Changes to a minibinder designed against diphthamide biosynthesis protein 3

Target, diphthamide biosynthesis protein 3: MSGNYKIETNENFNYGDLEFQFSSYKNFYDEVDIQSFEYEDGYFYFPCPCGDRFEVSLEELKDGEEIATCPSCSLIVKIIYEEDDLLEFEK

Starting binder, a 66-residue minibinder: PSLEELVRRAEFLVRLARRIGSPDFIDFVKQRIKRMFSLHAKQNPEEEHEARRLYREFFHELKALQ

Backbone model:
């Protein structure tokens, strides 16, 4: 079925909703210090209200990323850290 | 959706970001693509490494537009 799908009309890829999603994409649910995240196998996790977890990888932080995203919903959090904080996780 | 379908969706989003060219829209597209591949990785652990690798490729492509 996906072979006949027009990119713009995929229900999980709602082209008509992109403008709305874009207008709100920087609305952080919270700003959370890196020490409050749980670190597992290269990834930082923090509980999401939806029942899943926000996630961001050490590699993403080293590339200058500042957000952790939830795979199951549209919420995001800002992860608060200094570059020196990352040194303890690089081992 | 399969990794192949996610790649097609990500390719569309990258083309859109390139056409629009707005830095904020490019950042939005990065966030959207990340979420798609992260969900797939969670639902398909055997493909986690490949899903995360593909996301990183699109991330760098989008970063090059900025």
């Amino acid at each position: 079925m996906s072979g006949n799908y027009k990119i713009e009309t995929n229900e999980n890829f709602n082209y008509g909703d992109l403008e709305f999603q874009f207008s709100s994409y920087k609305n952080f649910y919270d700003e959370v210090d890196i020490q409050s995240f749980e670190y597992e196998d290269g990834y930082f996790y923090f509980p999401c209200p939806c029942g899943d977890r926000f996630e961001v990888s050490l590699e993403e932080l080293k590339d200058g990323e500042e957000i952790a995203t939830c795979p199951s919903c549209s919420l995001i959090v800002k992860i608060i850290y200094e570059e020196d904080d990352l040194l303890e996780f690089e081992k | 959706p399969s990794l192949e379908e996610l790649v097609r969706r990500a390719e569309f989003l990258v083309r859109l970001a390139r056409r629009i060219g707005s830095p904020d829209f490019i950042d939005f597209v990065k966030q959207r693509i990340k979420r798609m591949f992260s969900l797939h990785a969670k639902q398909n652990p055997e493909e986690e490494h490949e899903a995360r690798r593909l996301y990183r490729e699109f991330f760098h492509e989008l970063k090059a537009l900025q």

All structures and binding effects described here are computed predictions that experiments would have to confirm.

(1) The first mutant changes the starting binder by E5N, F28L and F59H, and is predicted to impair binding greatly. No reliable bound arrangement emerges. Binder E5 only grazes target N10, but F28 in helix 2 lies against target L18, Q21, F22 and Y25, and F59 in helix 3 meets target D63 and E65. The smaller leucine may leave the largely hydrophobic patch underfilled, although the three changes cannot be separated.

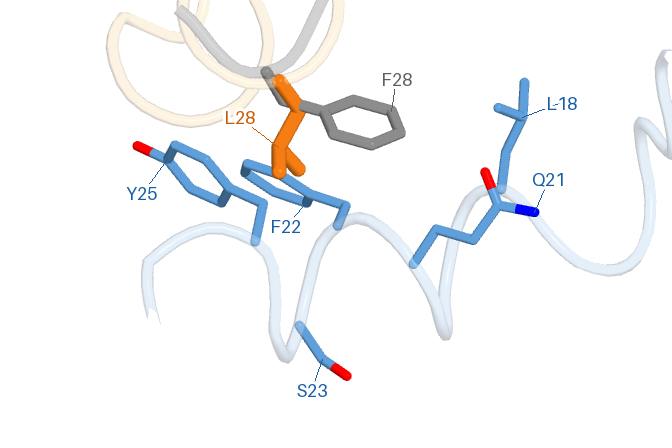
F28L, laid onto the earlier design's pose near target L18, Q21, F22 and Y25, with the old side chain gray, the new one orange and target residues blue. Throughout, dashed lines are the polar contacts of just the one model drawn; the text follows the consensus of the predictions, so the two can differ.

(2) Together, Q31H, S38L and K42R in helix 2 are predicted to improve binding. Binder Q31 hydrogen-bonds to the backbone of target Y25 and touches target I67, whereas H31 rests against that tyrosine. L38 trades the serine's hydrogen bond to target E55 for packing against E55 and P71. R42 keeps the salt bridge to target D52 and also reaches P71. Covering the nonpolar proline ring may outweigh the lost hydrogen bonds, which include those from binder D24 to target Y25. All three changes are carried forward.

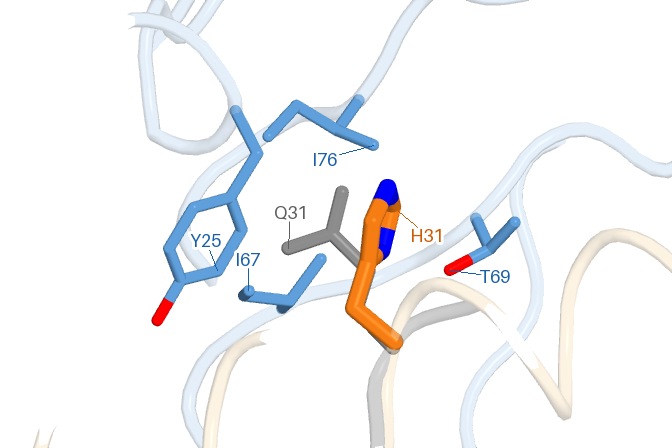
Q31H with target Y25, I67, T69 and I76.

(3) The next mutant combines K34H, L39R and R42K, and a large impairment of binding is predicted. The binder has no dependable placement. Its K34 ordinarily forms a salt bridge with target E60, which the shorter, mostly neutral histidine would struggle to keep. Binder L39 only skims target P71, while R42 engages target D52 and P71. Losing the lysine at 34 is a plausible cause, but is not tested alone.

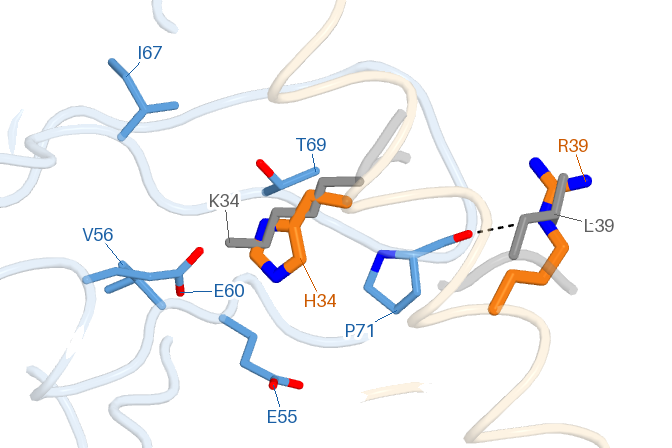
K34H and L39R with target E55, E60, T69 and P71.

(4) R9E, a single change in helix 1, is predicted to improve binding. Binder R9 lies against target F13, while the glutamate has no persistent partner in this model. Farther away, binder H60 gains contact with target E59. The local contacts do not explain the gain, and an indirect effect on how the helices sit is only a possibility. R9E joins the best design so far.

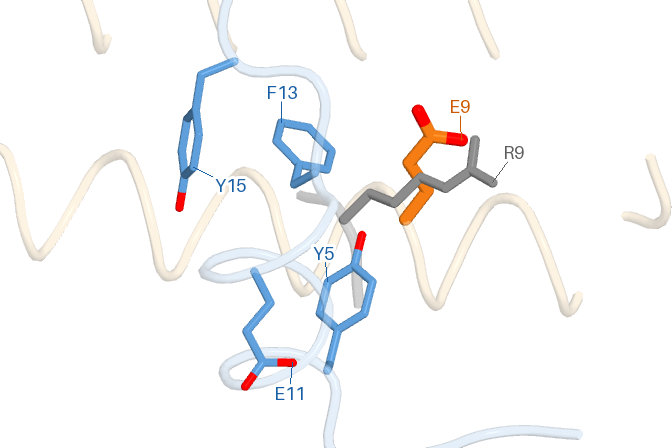
R9E with target Y5, E11, F13 and Y15.

(5) With F28I and K34R in helix 2, binding is predicted to be severely impaired. The complex cannot be modelled reliably. Isoleucine branches close to the backbone and lacks the flat ring that binder F28 sets against target L18, Q21, F22 and Y25. Arginine retains the charge of binder K34, but its broader tip may not fit where lysine bridges to target E60 and hydrogen-bonds to the backbone of target E55. Either change could be responsible.

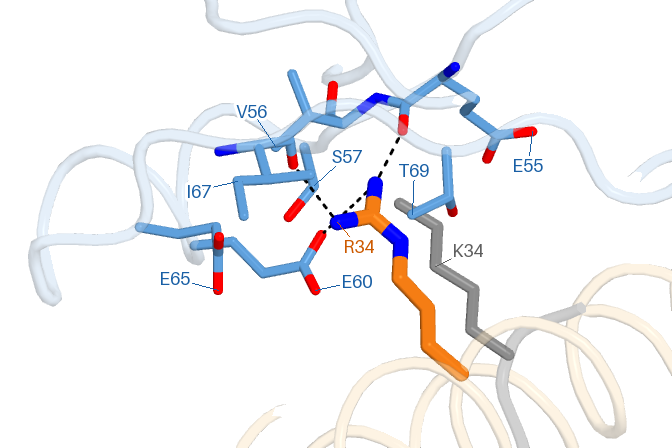
K34R with target E55, V56, E60 and T69.

(6) A mutant carrying R15M, K34A and R56K is predicted to impair binding sharply. Its position on the target is uncertain. Binder R15 has no regular partner to lose, but alanine at 34 can make neither the salt bridge to target E60 nor the side-chain hydrogen bond to the target E55 backbone. Binder R56 in helix 3 bonds to target Y43 and E59, interactions that lysine may reproduce only in part.

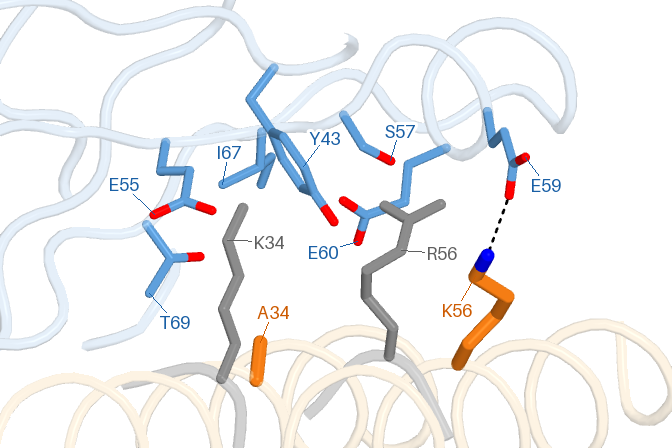
K34A and R56K with target Y43, E55, E59 and E60.

(7) L38S alone restores the starting residue in helix 2 and is predicted to impair binding greatly. The leucine fits against target E55 and P71, whereas serine makes only glancing contact with these and target T69. Binder K34 loses its hydrogen bond to the target E55 backbone, and binder Y55 loses its bond to target E60. New contacts elsewhere, including those with target I67, do not compensate. The leucine's nonpolar bulk appears to help seat the surrounding interface.

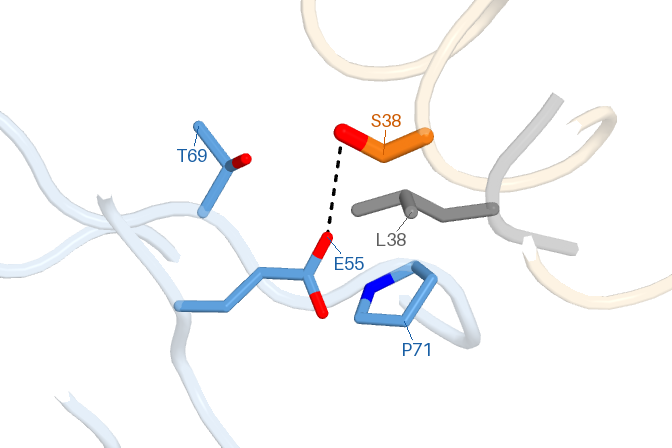
L38S with target E55, T69 and P71.

(8) For L38S combined with R42K and H60E, the prediction is a major impairment of binding. Here binder S38 does hydrogen-bond to target E55, and K42 keeps the salt bridge to target D52, but neither covers target P71. In helix 3, binder H60 gives up its hydrogen bond to target E59, and the replacement glutamate sits near the like charge of target D63. Repulsion may contribute, though L38S is already very unfavorable by itself.

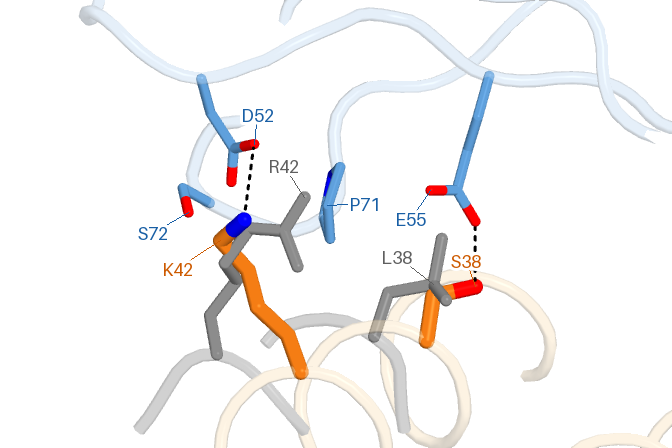
R42K and L38S with target D52, E55, P71 and S72.

(9) K30Y, F59M and K63D are together predicted to impair binding heavily. Binder K30 in helix 2 and K63 in helix 3 both form salt bridges with target D63. The new tyrosine instead hydrogen-bonds to target E60, and the new aspartate brings a negative charge close to target D63. Methionine does not maintain the contacts of binder F59 with target E59, E60 and D63. This acidic stretch probably suits the original lysines and aromatic ring better, even though binder D27 gains contacts with target Y25 and K26.

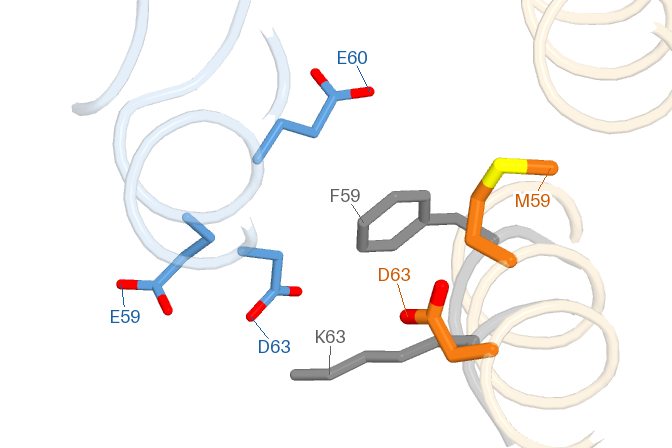
F59M and K63D with target E59, E60 and D63.

(10) Predicted binding is strongly impaired by the pair R32W and R52K. Binder R32 in helix 2 hydrogen-bonds to target Q21, while the tryptophan lies against target F13 instead. In helix 3, K52 preserves the salt bridge to target E55 and touches target Y43. Binder L13 and R42 also lose contact with target L18 and P71, respectively. The bulky ring may shift the binder, but its effect is not isolated.

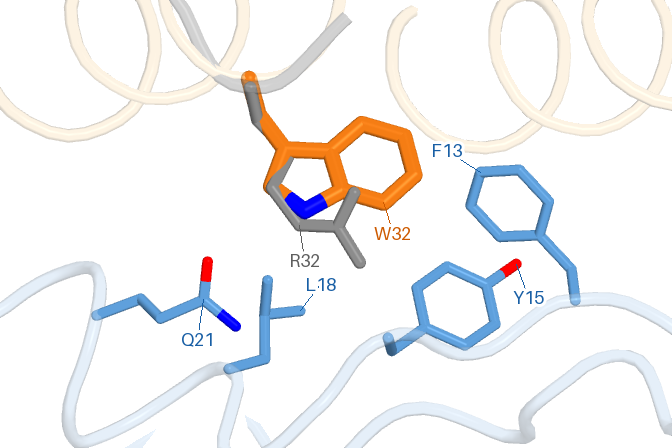
R32W with target F13, Y15, L18 and Q21.

(11) The mutant with F25W and R52E is predicted to impair binding markedly. No trustworthy complex is obtained. Binder F25 in helix 2 rests on target F22, where a larger ring may not fit. Glutamate at binder position 52 reverses the charge that pairs with target E55, so it could turn an attraction into a repulsion.

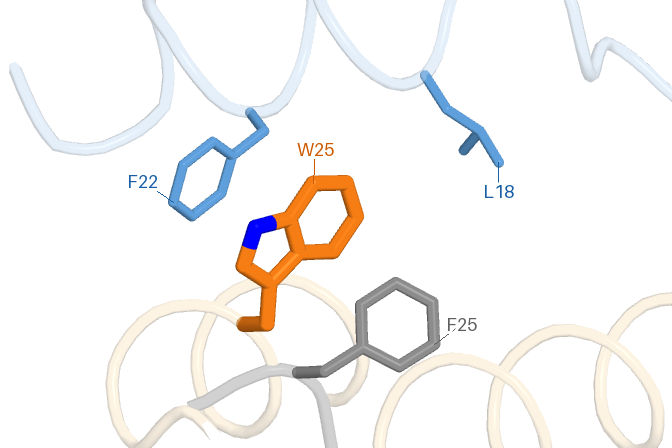
F25W with target L18 and F22.

(12) F12N with R52L gives a large predicted impairment of binding. The model does not settle on a bound position. Asparagine removes the aromatic contact between binder F12 in helix 1 and target F13, and leucine cannot form the salt bridge from binder R52 to target E55. Each replacement of R52 comes with another change, so the arginine's importance remains an inference.

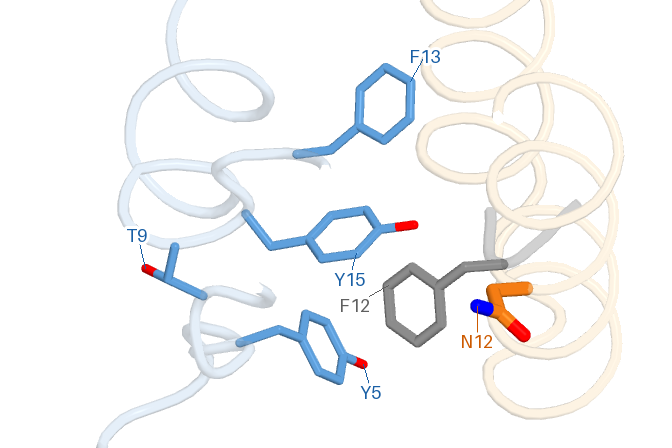
F12N with target Y5, T9, F13 and Y15.

(13) Introducing L13Q, L38P and R42M is predicted to impair binding severely. The bound geometry is left unresolved. Glutamine puts a polar group where binder L13 meets target L18, and methionine removes the charge with which binder R42 engages target D52. Proline replaces the leucine beside target E55 and P71 and, lacking a backbone amide hydrogen, may also distort helix 2.

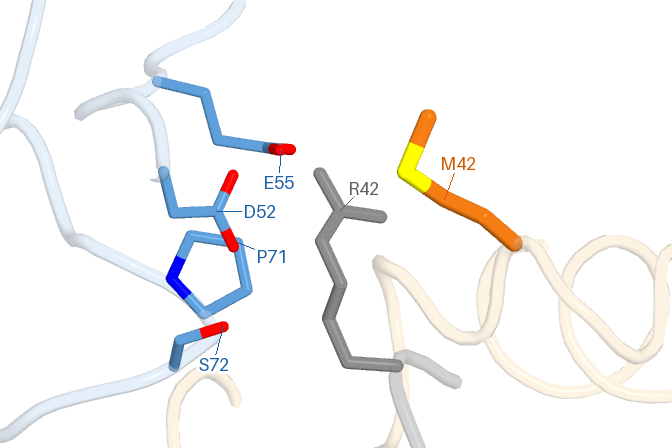
R42M, laid onto the earlier design's pose, with target D52, E55, P71 and S72.

(14) When K34A is paired with L39M, binding is predicted to be greatly impaired. The binder cannot be placed with any certainty. Its L39 only brushes target P71, and methionine is similarly nonpolar. The likelier cause is the loss of the bonds from binder K34 to target E60 and the target E55 backbone, consistent with the other mutants that replace this lysine.

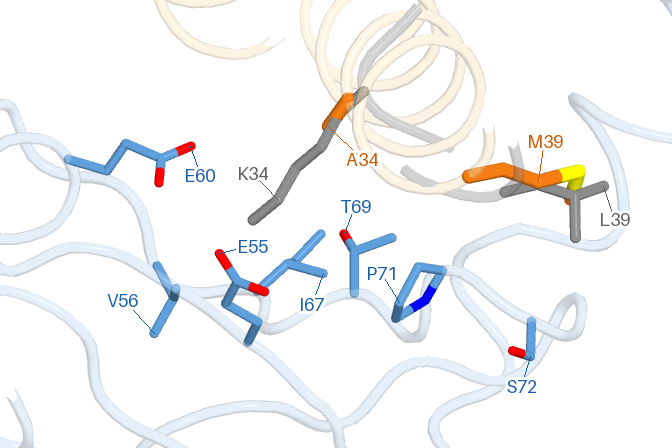
K34A and L39M with target E55, E60, T69 and P71.

(15) F59I in helix 3 is predicted to impair binding. The phenylalanine spreads across target E59, E60 and D63, whereas isoleucine keeps no lasting contact. Binder K34 also loses its packing against target E60 and its hydrogen bond to the target E55 backbone. As with methionine at this position, being hydrophobic seems insufficient, and the broad ring may be needed to reach the nonpolar stems of these acidic side chains.

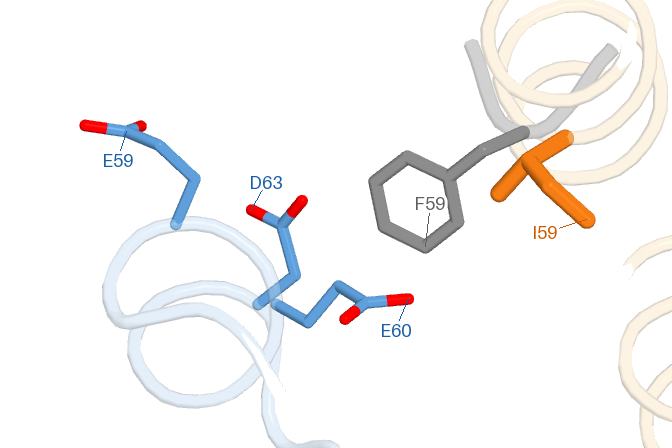
F59I with target E59, E60 and D63.

(16) The combination of R15S, L38A and H60I is predicted to impair binding considerably. Neither residue at binder position 15 engages the target consistently. Alanine at 38 scarcely reaches target E55 and P71, suggesting that size matters there as well as nonpolar character. Isoleucine at 60 loses the histidine's hydrogen bond to target E59, and the salt bridge from binder R52 to target E55 also disappears.

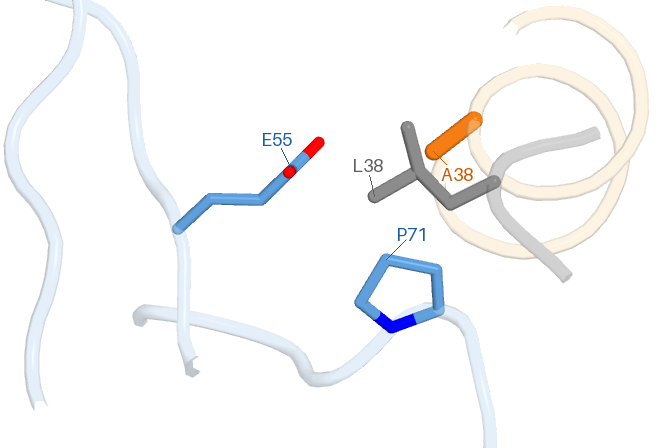
L38A with target E55 and P71.

(17) A large impairment of binding is predicted for D27S, L38S and L54I. In helix 2, binder S27 sits closer against target Y25 than the aspartate does, while position 54 in helix 3 has no stable target contact either way. Binder S38 hydrogen-bonds to target E55, but both it and binder R42 lose their packing with target P71. Given the result for L38S alone, that change could account for the outcome.

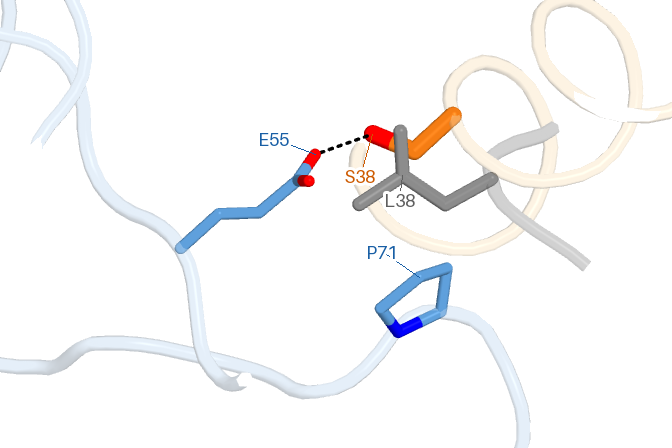
L38S with target E55 and P71.

(18) L39R and Y55W together are predicted to improve binding. In helix 3, binder Y55 hydrogen-bonds to target E60, while the larger tryptophan lies against both target Y43 and E60. Binder R39 makes only light contact with target P71, C73 and S74, and binder K63 loses its salt bridge to target D63. The added aromatic packing is a plausible source of the gain, though the arginine's charge may also suit this acidic target. Both changes are kept.

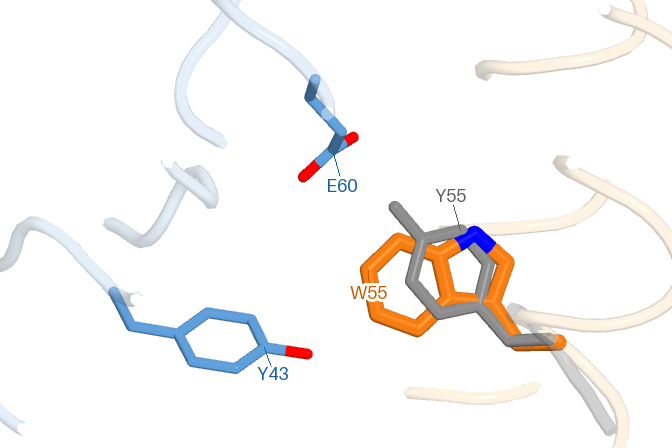
Y55W with target Y43 and E60.

(19) Q66Y, at the binder's C terminus, is predicted to impair binding. The glutamine just grazes target D63, and the tyrosine finds no consistent partner. Elsewhere, binder K30 loses its salt bridge to target D63, K34 its contact with target T69, and W55 its contact with target E60. Binder D27 gains bonds to target Y25 and K26 but approaches the like charge of target E65. The contacts at position 66 do not explain these shifts.

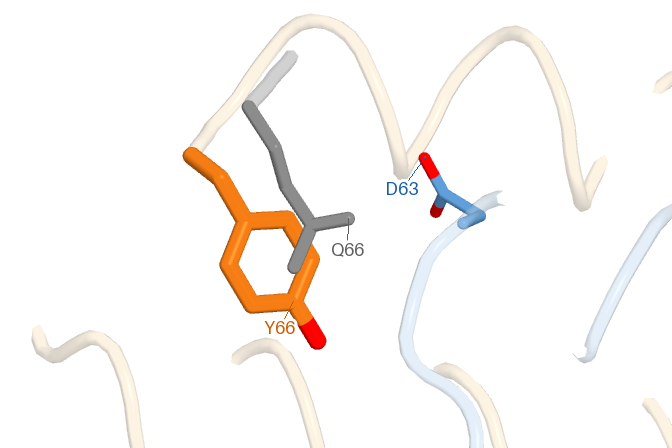
Q66Y with target D63.

The best design overall is mutant 18, which carries R9E, Q31H, S38L, L39R, K42R and Y55W. It is predicted to bind much better than the starting design, and its interface is modelled with confidence.

Final binder: PSLEELVREAEFLVRLARRIGSPDFIDFVKHRIKRMFLRHARQNPEEEHEARRLWREFFHELKALQ

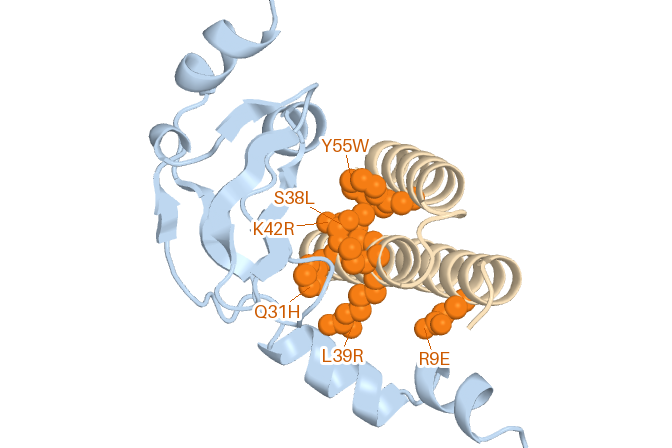
The whole final complex, with the target pale blue, the binder pale orange and side chains that differ from the start shown as orange spheres.

The predictions favor a binder that covers this target's exposed nonpolar groups and meets its acidic residues with well-placed positive charges. The clearest evidence is for leucine at binder position 38, against target E55 and P71, and phenylalanine at 59, across target E59, E60 and D63. Each is supported by a single-change comparison, as is glutamate over arginine at 9, although that preference is unexplained and E9 touches target F13 in the final model.

Support for the other positions comes from contacts and combined changes. Binder F25 and F28 cover the patch around target L18 and F22, F12 meets target F13, H31 meets target Y25, and W55 spans target Y43 and E60. Among the polar residues, the predictions favor binder K34 for target E60 and the E55 backbone, R42 for target D52 and P71, R52 for target E55, K30 for target D63, R32 for target Q21 and H60 for target E59. Even arginine may not substitute for the lysine at 34.

The predictions disfavor small residues or proline at binder position 38, aliphatic replacements for F28 or F59, acidic side chains facing the target's acidic surface, and tyrosine at 66. An individual hydrogen bond is not always worth keeping, since the favored design gives up those made by binder Q31, S38 and Y55 and has packing contacts in their place.